The target was a DUF2218 domain-containing protein from Actinomycetes.

Target sequence: MTQQSFRQTANVTIDRPARYGKQLASHIGHKVTVDTVDNGWIAHIAGGLGSITPQASTLDLVAEGVDDASLERIKDVLERHLRKFAGELDIKVDWS

Starting antibody Fv, with heavy and light chains each numbered sequentially: VH: QVQLQESGPGLVAPSQSLSITCTVSGFSLTRYSVNWVRQPPGKGLEWLGMIVVNGSAVYNSALKSRLSISKDNSKSQVFLKMNSLHTDDTARYYCARDTKYGMSYWGQGTTLTVSS VL: DIVLTQSPASLSASVGETVTITCRASGNVDDLLAWYQQKQGKSPQLLVYYASRLLDGVPSRFSGSGSGTQYSLKINSLQPEDFGSYYCQHDFVPPWTFGGGTKLEIK

A model of the two together, with the target as the first chain:
């Protein structure tokens, strides 16, 4: 129950979600443990989890912190690198 | 208003155990993790560990065998226990609450002297 | 564990000078690097978070920079209240660690 209170999702509209998802997971995987799962990747960041799941027209990101600070750190890592890779695209990362 | 206050025994003999209590107010231990940090006289800061919201703890790797961190959410208290004290454990001990910015709220610290 | 190495361990400087303190990480901390100031006899105070972002109320003469494994804190035009000790700290991969500290003394 308490894990759900430090969880946010961003469904990022982006061209070629599978390509950017793989690029994001690979880059982060040079720094932290990243598990490959059936429909994406799970990165171990700031004591919590960052999930990367490509869909048809979106790249879905889930940040699950162990507390509010962990949650914000995971969001920052995921968003900063995705924006860097998608530099010419005007992507919107809206967490909810 | 967020406040943290450490209390401990002050002076202990070597080989004894330390127990320090951090009493918090202005926030809930069900929402925020709390860190323990110490500082030997004239030396730098050393992170000791953290009690996570769900009650599990993460420890400094070098001290893990001697440390235990726990809490009582209903009493708004976090506990640091350290066994087998050495004179090197003489330090000021702080508790601090993490925020999205970092450790923004610190107690005043309590001094532990380990001496024969 | 990620080890943070600060340089210099101590330095002396005059009011009005500009100083730079460095922090090198033994592994990439991905900008999750903070800087703390500690004045004599006081608890540490957060200055910079996420490598380069100043906490509200911190004077603009402080600036943080760096990425990956190399980070710096710069203090332009030192003021008397800036003397004390400075520590870097990361929270990217547990356990968290502090740098060894830099003591900044008045010349």
């Amino acid at each position: 129950m308490t894990q759900q209170s430090f969880r946010q999702t961003a469904n990022v509209t982006i061209d070629r979600p599978a390509r950017y998802g793989k690029q994001l997971a690979s880059h982060i995987g040079h720094k932290v443990t990243v598990d490959t799962v059936d429909n994406g990747w799970i990165a171990h960041i700031a004591g919590g989890l960052g999930s990367i799941t490509p869909q048809a027209s979106t790249l879905d990101l889930v940040a699950e912190g162990v507390d509010d600070a962990s949650l914000e750190r995971i969001k920052d890592v995921l968003e900063r690198h995705l924006r860097k890779f998608a530099g010419e695209l005007d992507i919107k990362v809206d967490w909810s | 208003q967020v406040q943290l206050q450490e209390s401990g025994p002050g002076l202990v003999a070597p080989s004894q155990s330390l127990s320090i209590t951090c009493t918090v107010s202005g926030f809930s231990l069900t929402r925020y993790s709390v860190n323990w940090v110490r500082q030997p006289p004239g030396k730098g800061l050393e992170w000791l560990g953290m009690i996570v919201v769900n009650g599990s703890a993460v420890y400094n790797s070098a001290l893990k065998s001697r440390l235990s961190i726990s809490k009582d959410n209903s009493k708004s208290q976090v506990f640091l226990k350290m066994n087998s004290l050495h004179t090197d454990d003489t330090a000021r001990y702080y508790c601090a609450r993490d925020t999205k910015y970092g450790m923004s709220y610190w107690g005043q610290g309590t001094t532990l002297t380990v001496s024969s | 564990d990620i080890v943070l190495t600060q340089s210099p361990a101590s330095l002396s400087a005059s009011v009005g000078e500009t100083v730079t303190i460095t922090c090198r990480a033994s592994g990439n901390v991905d900008d999750l690097l903070a800087w703390y100031q500690q004045k004599q006899g006081k608890s540490p105070q957060l200055l910079v978070y996420y490598a380069s972002r100043l906490l509200d109320g911190v004077p603009s003469r402080f600036s943080g920079s760096g990425s990956g494994t190399q980070y710096s804190l710069k203090i332009n035009s030192l003021q008397p209240e800036d003397f004390g000790s400075y520590y870097c700290q990361h929270d990217f991969v547990p356990p968290w660690t502090f740098g060894g500290g830099t003591k900044l003394e008045i010349k």

All structures, and every gain or loss in binding, were computed rather than measured.

## Mutant 1

Heavy S33R + heavy K100W + light D91Q + light W96V was predicted to bind far worse than the starting design, the initial reference. No reliable complex emerged. Heavy S33 had hydrogen-bonded to target D67, heavy K100 had lain against target E72, and light W96 against target A46. Light D91 had formed a salt bridge with target R73, which neutral glutamine could not reproduce, but no single mutation could be blamed.

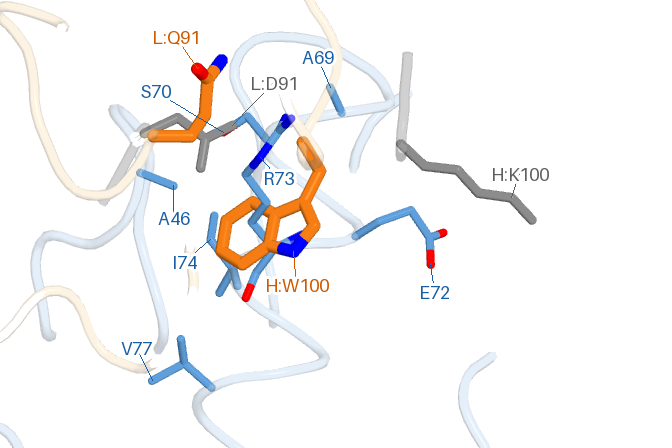
Heavy K100W and light D91Q overlaid on the reference pose near target E72 and R73, with old side chains gray, new ones orange and target residues blue. Only one of the repeated predictions is pictured each time, with dashes for its possible hydrogen bonds; the text counts only contacts that most of the models share.

## Mutant 2

In silico, heavy V53I + heavy G102I + light Y50K + light F92W lowered affinity sharply. The binding mode became uncertain. Light Y50 had rested on target R73 and D76, and light F92 on target K31, V32 and I45. Heavy V53 had touched target F6, while heavy G102 had only grazed R73. Added bulk, or a lysine beside the positive R73, may have interfered.

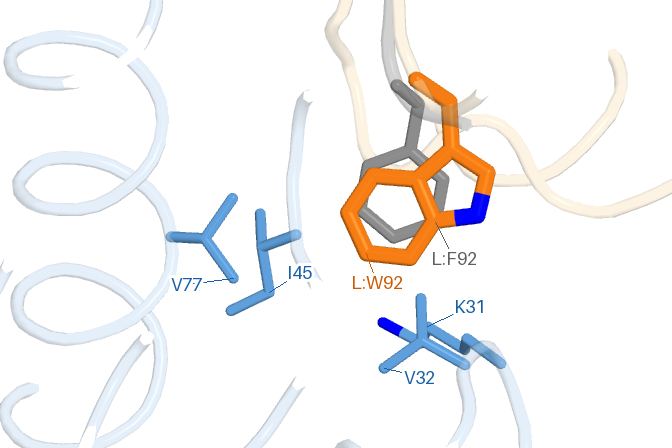
Light F92W overlaid on the reference pose, with target K31, V32, I45 and V77.

## Mutant 3

Light P94L moved predicted binding upward and became the reference. Leucine lay against target G47, as proline had, and neighboring light V93 gained contact with target V32. Salt bridges from light D31 to target R80 and light R53 to target D76 were lost. Replacing the rigid proline may have let CDR-L3 settle better against this nonpolar patch.

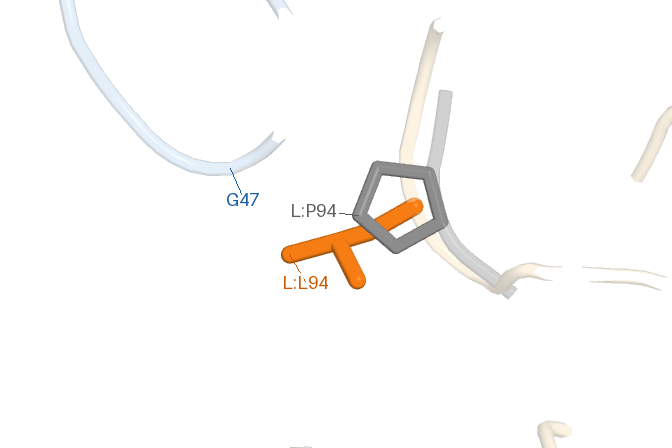
Light P94L beside target G47.

## Mutant 4

Compared with the reference, heavy T30I + heavy V53L + heavy N54E + light F92I was predicted to reduce affinity greatly. Heavy positions 30 and 54 remained marginal, and heavy L53 reached target V66 and D67 as well as F6. Light I92 kept its backbone hydrogen bond to target A46 and its contact with V32, but lost target K31, I45 and V77. That loss was a possible cause, though it was not isolated.

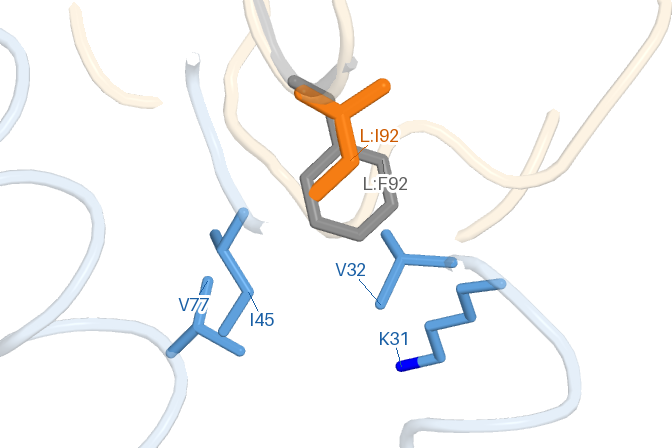
Light F92I with target K31, V32, I45 and V77.

## Mutant 5

Following heavy R31S, the modelled complex was much less stable. In the reference, this CDR-H1 arginine had only brushed target Q4 and F6. Serine made no lasting contact, and the binder shifted on the target. Such faint contacts did not explain so large a loss.

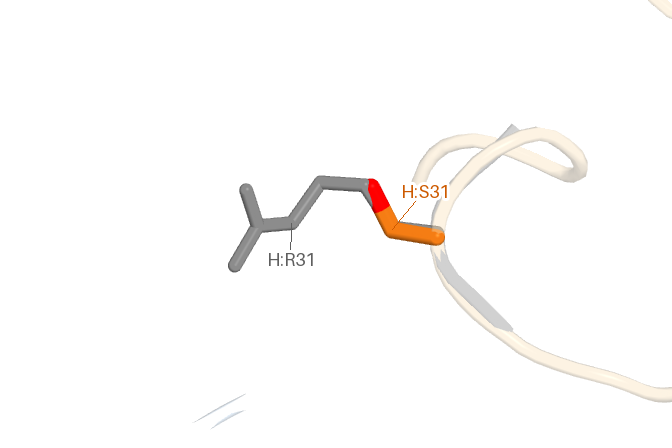
Heavy R31S with the earlier binder overlaid on the new pose and no target residue near enough to draw.

## Mutant 6

With heavy V52L, the predicted grip on the target loosened greatly. Leucine still met target V66, and heavy V53 gained contact with target D67, but light D30 lost its salt bridge to target R80. The longer CDR-H2 side chain may have nudged the binder enough to disturb that distant pair.

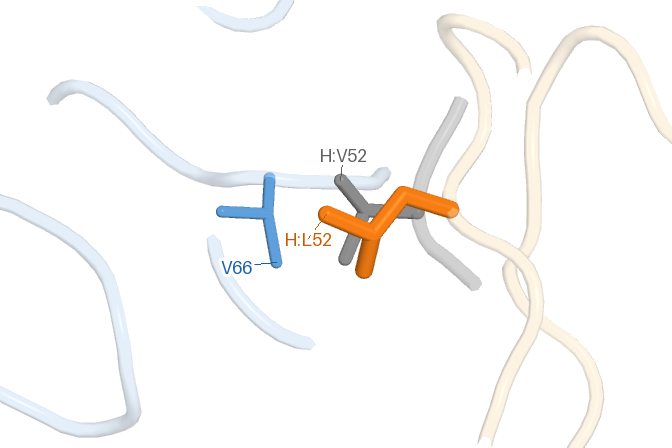
Heavy V52L against target V66.

## Mutant 7

Light F92D was a severe regression in predicted binding. It left no trustworthy pose. Phenylalanine had covered target V32, I45 and V77 and touched K31. Aspartate probably suited this largely hydrophobic site poorly, since burying a carboxylate costs it the water that stabilizes its charge.

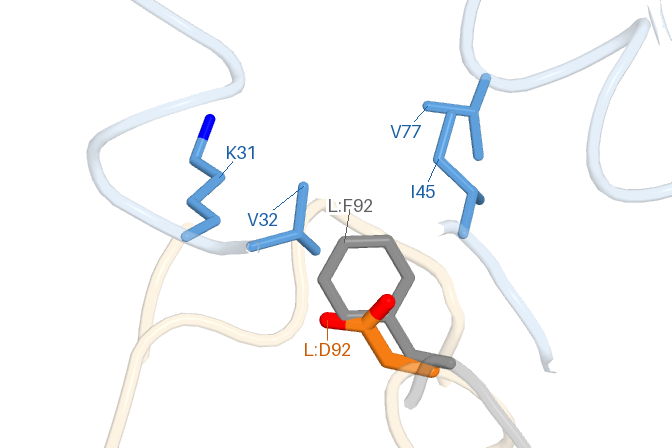
Light F92D with target K31, V32, I45 and V77.

## Mutant 8

Heavy V53P raised computed affinity substantially and joined light P94L in the reference. Proline kept valine's contact with target F6 and added one with D67. Elsewhere, light D31 regained its salt bridge to target R80, and light Y50 formed hydrogen bonds to target R73 and the E72 backbone. Proline restricts backbone motion, so it may have held CDR-H2 in a shape that seated both chains better.

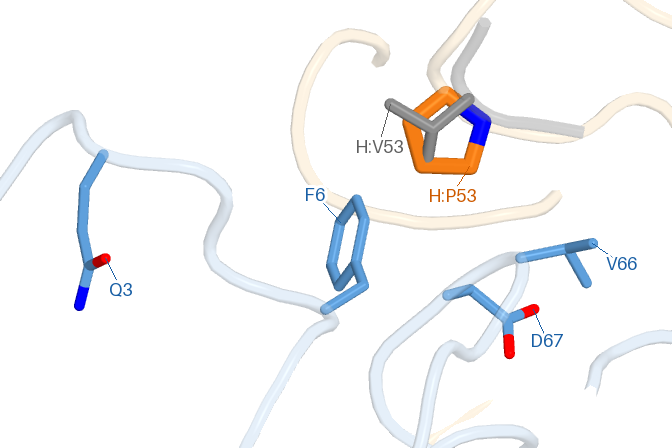
Heavy V53P with target Q3, F6, V66 and D67.

## Mutant 9

For heavy V52Q + heavy P53V + heavy T99M + light V93F, predicted binding fell steeply. The complex could not be placed with confidence. The set undid the favorable proline and put a polar amide where heavy V52 had met target V66. It also enlarged heavy T99, at the fringe of target A69, and light V93, against target V32. Their separate effects remained unknown.

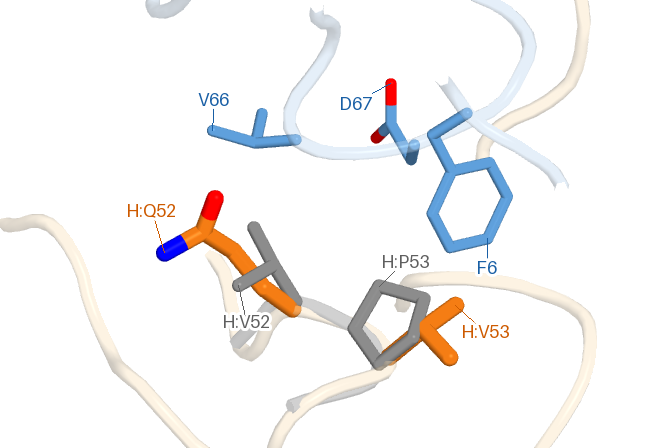
Heavy P53V and heavy V52Q overlaid on the reference pose, with target F6, V66 and D67.

## Mutant 10

Light D30I was predicted to weaken binding greatly relative to the reference. This CDR-L1 aspartate had formed salt bridges with target K31 and R80, and hydrogen bonds with R80 and H81. Isoleucine exchanged them for packing against target I28, while hydrogen bonds around target D67 and R73 rearranged. Nonpolar contact apparently could not replace a carboxylate within this basic cluster.

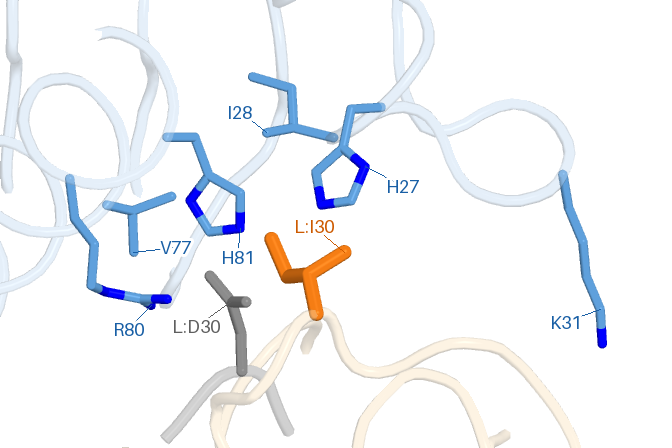
Light D30I with target I28, K31, R80 and H81.

## Mutant 11

After light D31R + light L32N + light Y50F + light F92Y, the complex was computed to be far less stable. Its geometry was unresolved. Light D31R reversed a charge paired with target R80, and light Y50F removed the hydroxyl available for hydrogen bonding near target E72 and R73. The other mutations brought polar groups to where light L32 had packed against target R73 and light F92 against target V32 and I45. Any of these could have contributed.

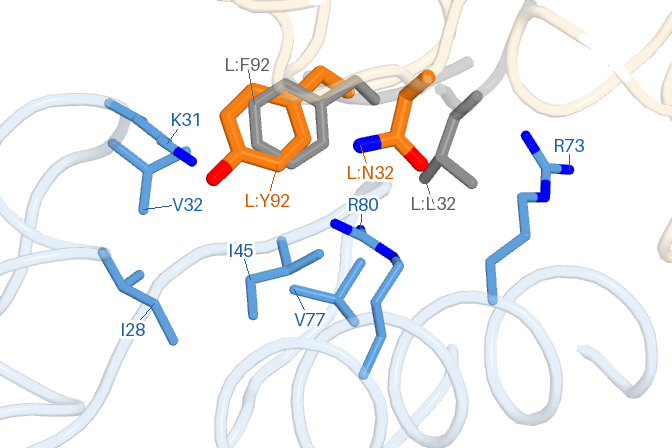
Light F92Y and light L32N with target K31, V32, I45, R73 and V77.

## Mutant 12

The modelled hold of light W96F on the target slackened markedly. Tryptophan had reached target A46, whereas the smaller ring made no persistent contact. Light Y50 also lost its hydrogen bonds to target E72 and R73, although heavy R31 gained contact with target F6. In this background, the larger ring seemed to help position the binder.

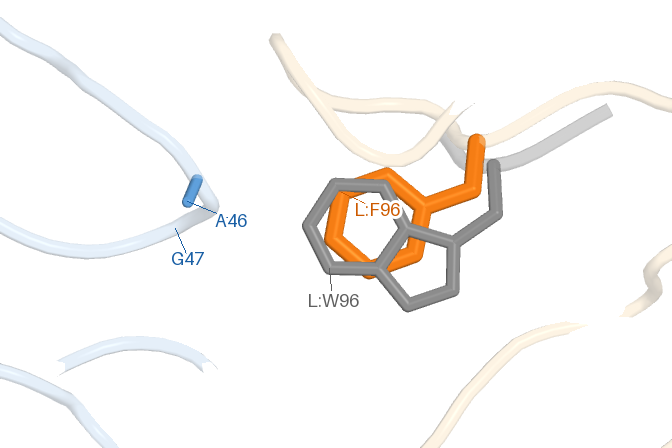
Light W96F near target A46 and G47.

## Mutant 13

Heavy D98S + light L32D + light D91K + light W96I fell far behind the reference in predicted binding. No dependable pose was found. Heavy D98S removed a negative charge close to target D67, but light D91K turned the salt-bridge partner of target R73 into a like charge, a plausible source of repulsion. The nonpolar residues that had met target R73 and A46, light L32 and W96, were also replaced.

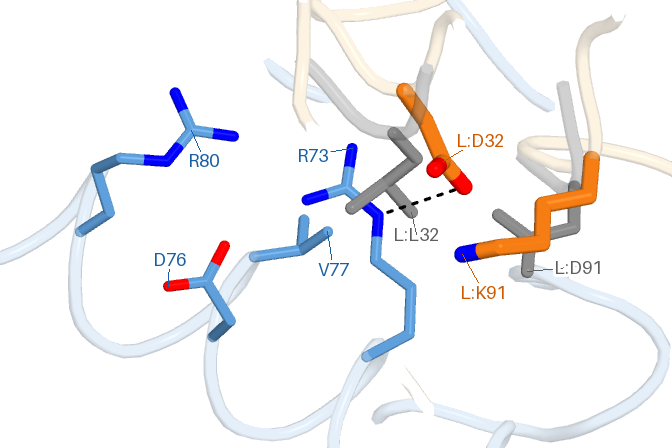
Light L32D and light D91K with target R73, D76, V77 and R80.

## Mutant 14

By computation, heavy S33R + heavy P53L + light D31Q + light W96V lowered affinity drastically. The docking was inconclusive. Arginine might have complemented target D67, but was perhaps too long for the space where heavy S33 had hydrogen-bonded to it. The mutant also gave up heavy P53, the charge of light D31 facing target R80, and the ring of light W96.

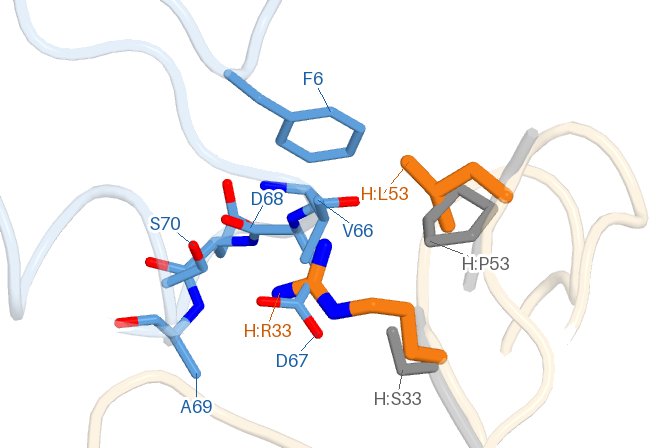
Heavy S33R and heavy P53L overlaid on the reference pose, with target F6, V66 and D67.

## Mutant 15

Heavy K100I + light D30N + light D31Y + light D91G sent predicted binding sharply downward. No credible arrangement remained. The light mutations removed the carboxylates paired with target K31, R80 and R73, and the heavy mutation removed a positive charge beside target E72. Lost charge complementarity was the likely collective cause.

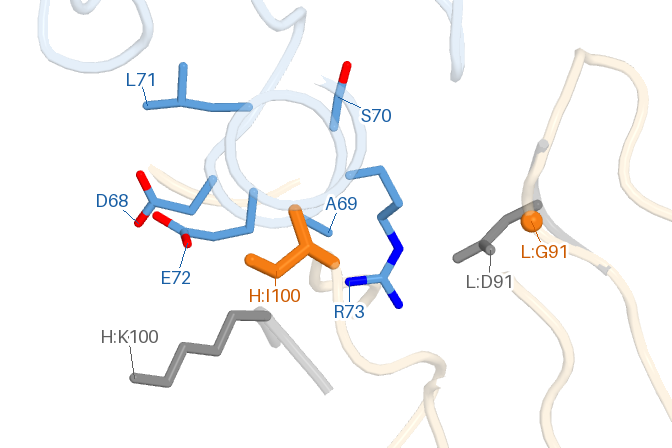
Heavy K100I and light D91G overlaid on the reference pose, with target A69, E72 and R73.

## Mutant 16

Against the reference, heavy Y32I + heavy S33K + heavy P53I + light N28S was expected to reduce affinity heavily. The binder's placement was unclear. Heavy Y32 had made no stable contact, and light N28 had touched target K31. Once again a long basic residue replaced heavy S33 at target D67 and heavy P53 was lost, so crowding and altered loop shape were both possible.

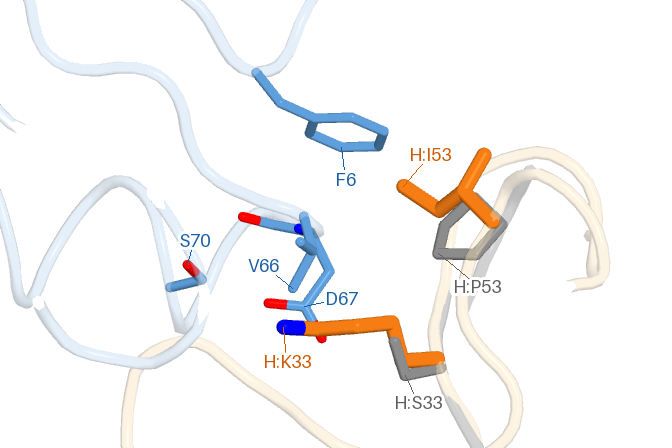
Heavy S33K and heavy P53I overlaid on the reference pose, with target F6, V66 and D67.

## Mutant 17

Following heavy D98L + heavy K100R + light F92L + light W96F, the predicted complex was more stable, and this mutant became the reference. Heavy L98 packed against target A69 and removed the like charge near target D67. Heavy R100 added a salt bridge to target E72 while keeping the backbone hydrogen bond to R73. Light L92 retained target V32 and the backbone bond to A46, but lost K31 and I45. Light F96 again made no lasting contact. Since light W96F alone had been strongly unfavorable, the other mutations apparently offset or altered its effect, though none could be credited individually.

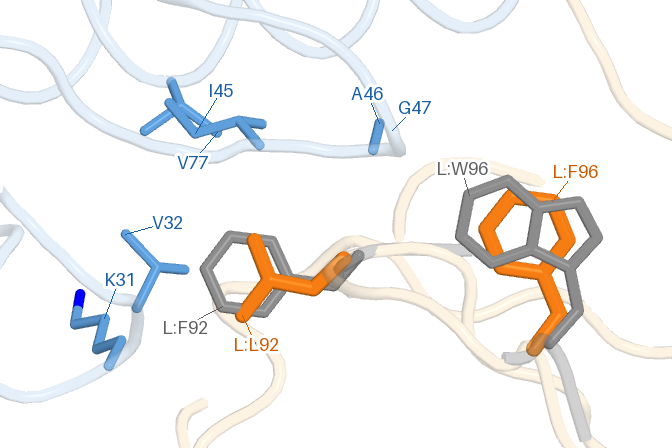
Light F92L and light W96F with target K31, V32, I45 and A46.

## What the predictions favored

The best design carried heavy V53P + heavy D98L + heavy K100R + light F92L + light P94L + light W96F. It had a confidently modelled interface and was predicted to bind far better than the starting design.

Final sequence: VH: QVQLQESGPGLVAPSQSLSITCTVSGFSLTRYSVNWVRQPPGKGLEWLGMIVPNGSAVYNSALKSRLSISKDNSKSQVFLKMNSLHTDDTARYYCARLTRYGMSYWGQGTTLTVSS VL: DIVLTQSPASLSASVGETVTITCRASGNVDDLLAWYQQKQGKSPQLLVYYASRLLDGVPSRFSGSGSGTQYSLKINSLQPEDFGSYYCQHDLVLPFTFGGGTKLEIK

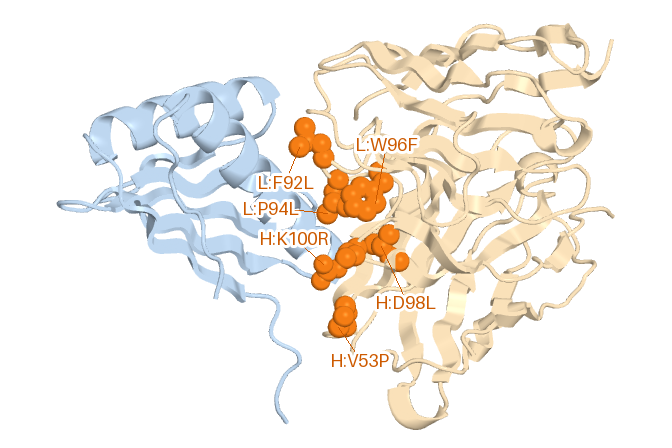
The whole final complex, with the target pale blue, the binder pale orange and the side chains that differ from the start as orange spheres.

The predictions favored acidic residues opposite the target's basic ones: light D30 at target K31, R80 and H81 and, on less direct evidence, light D91 at target R73. Light L32 and Y50 also packed against R73. Near the acidic target D67 and E72, the best design had a small hydrogen-bonding heavy S33, a neutral heavy L98 and a basic heavy R100, none of them tested alone.

Nonpolar contacts carried much of the rest. Heavy V52 and P53 suited target V66 and F6, while light L94 suited target G47. Light position 92 accepted phenylalanine or, within a combination, leucine against target V32, with its backbone bonded to target A46.

The predictions argued against a charge like aspartate at light 92, a hydrophobic replacement for light D30, lengthening heavy V52 to leucine, shortening heavy R31 to serine, and making light W96F on its own. Long basic residues at heavy 33 appeared only in unfavorable combinations and were best treated with caution.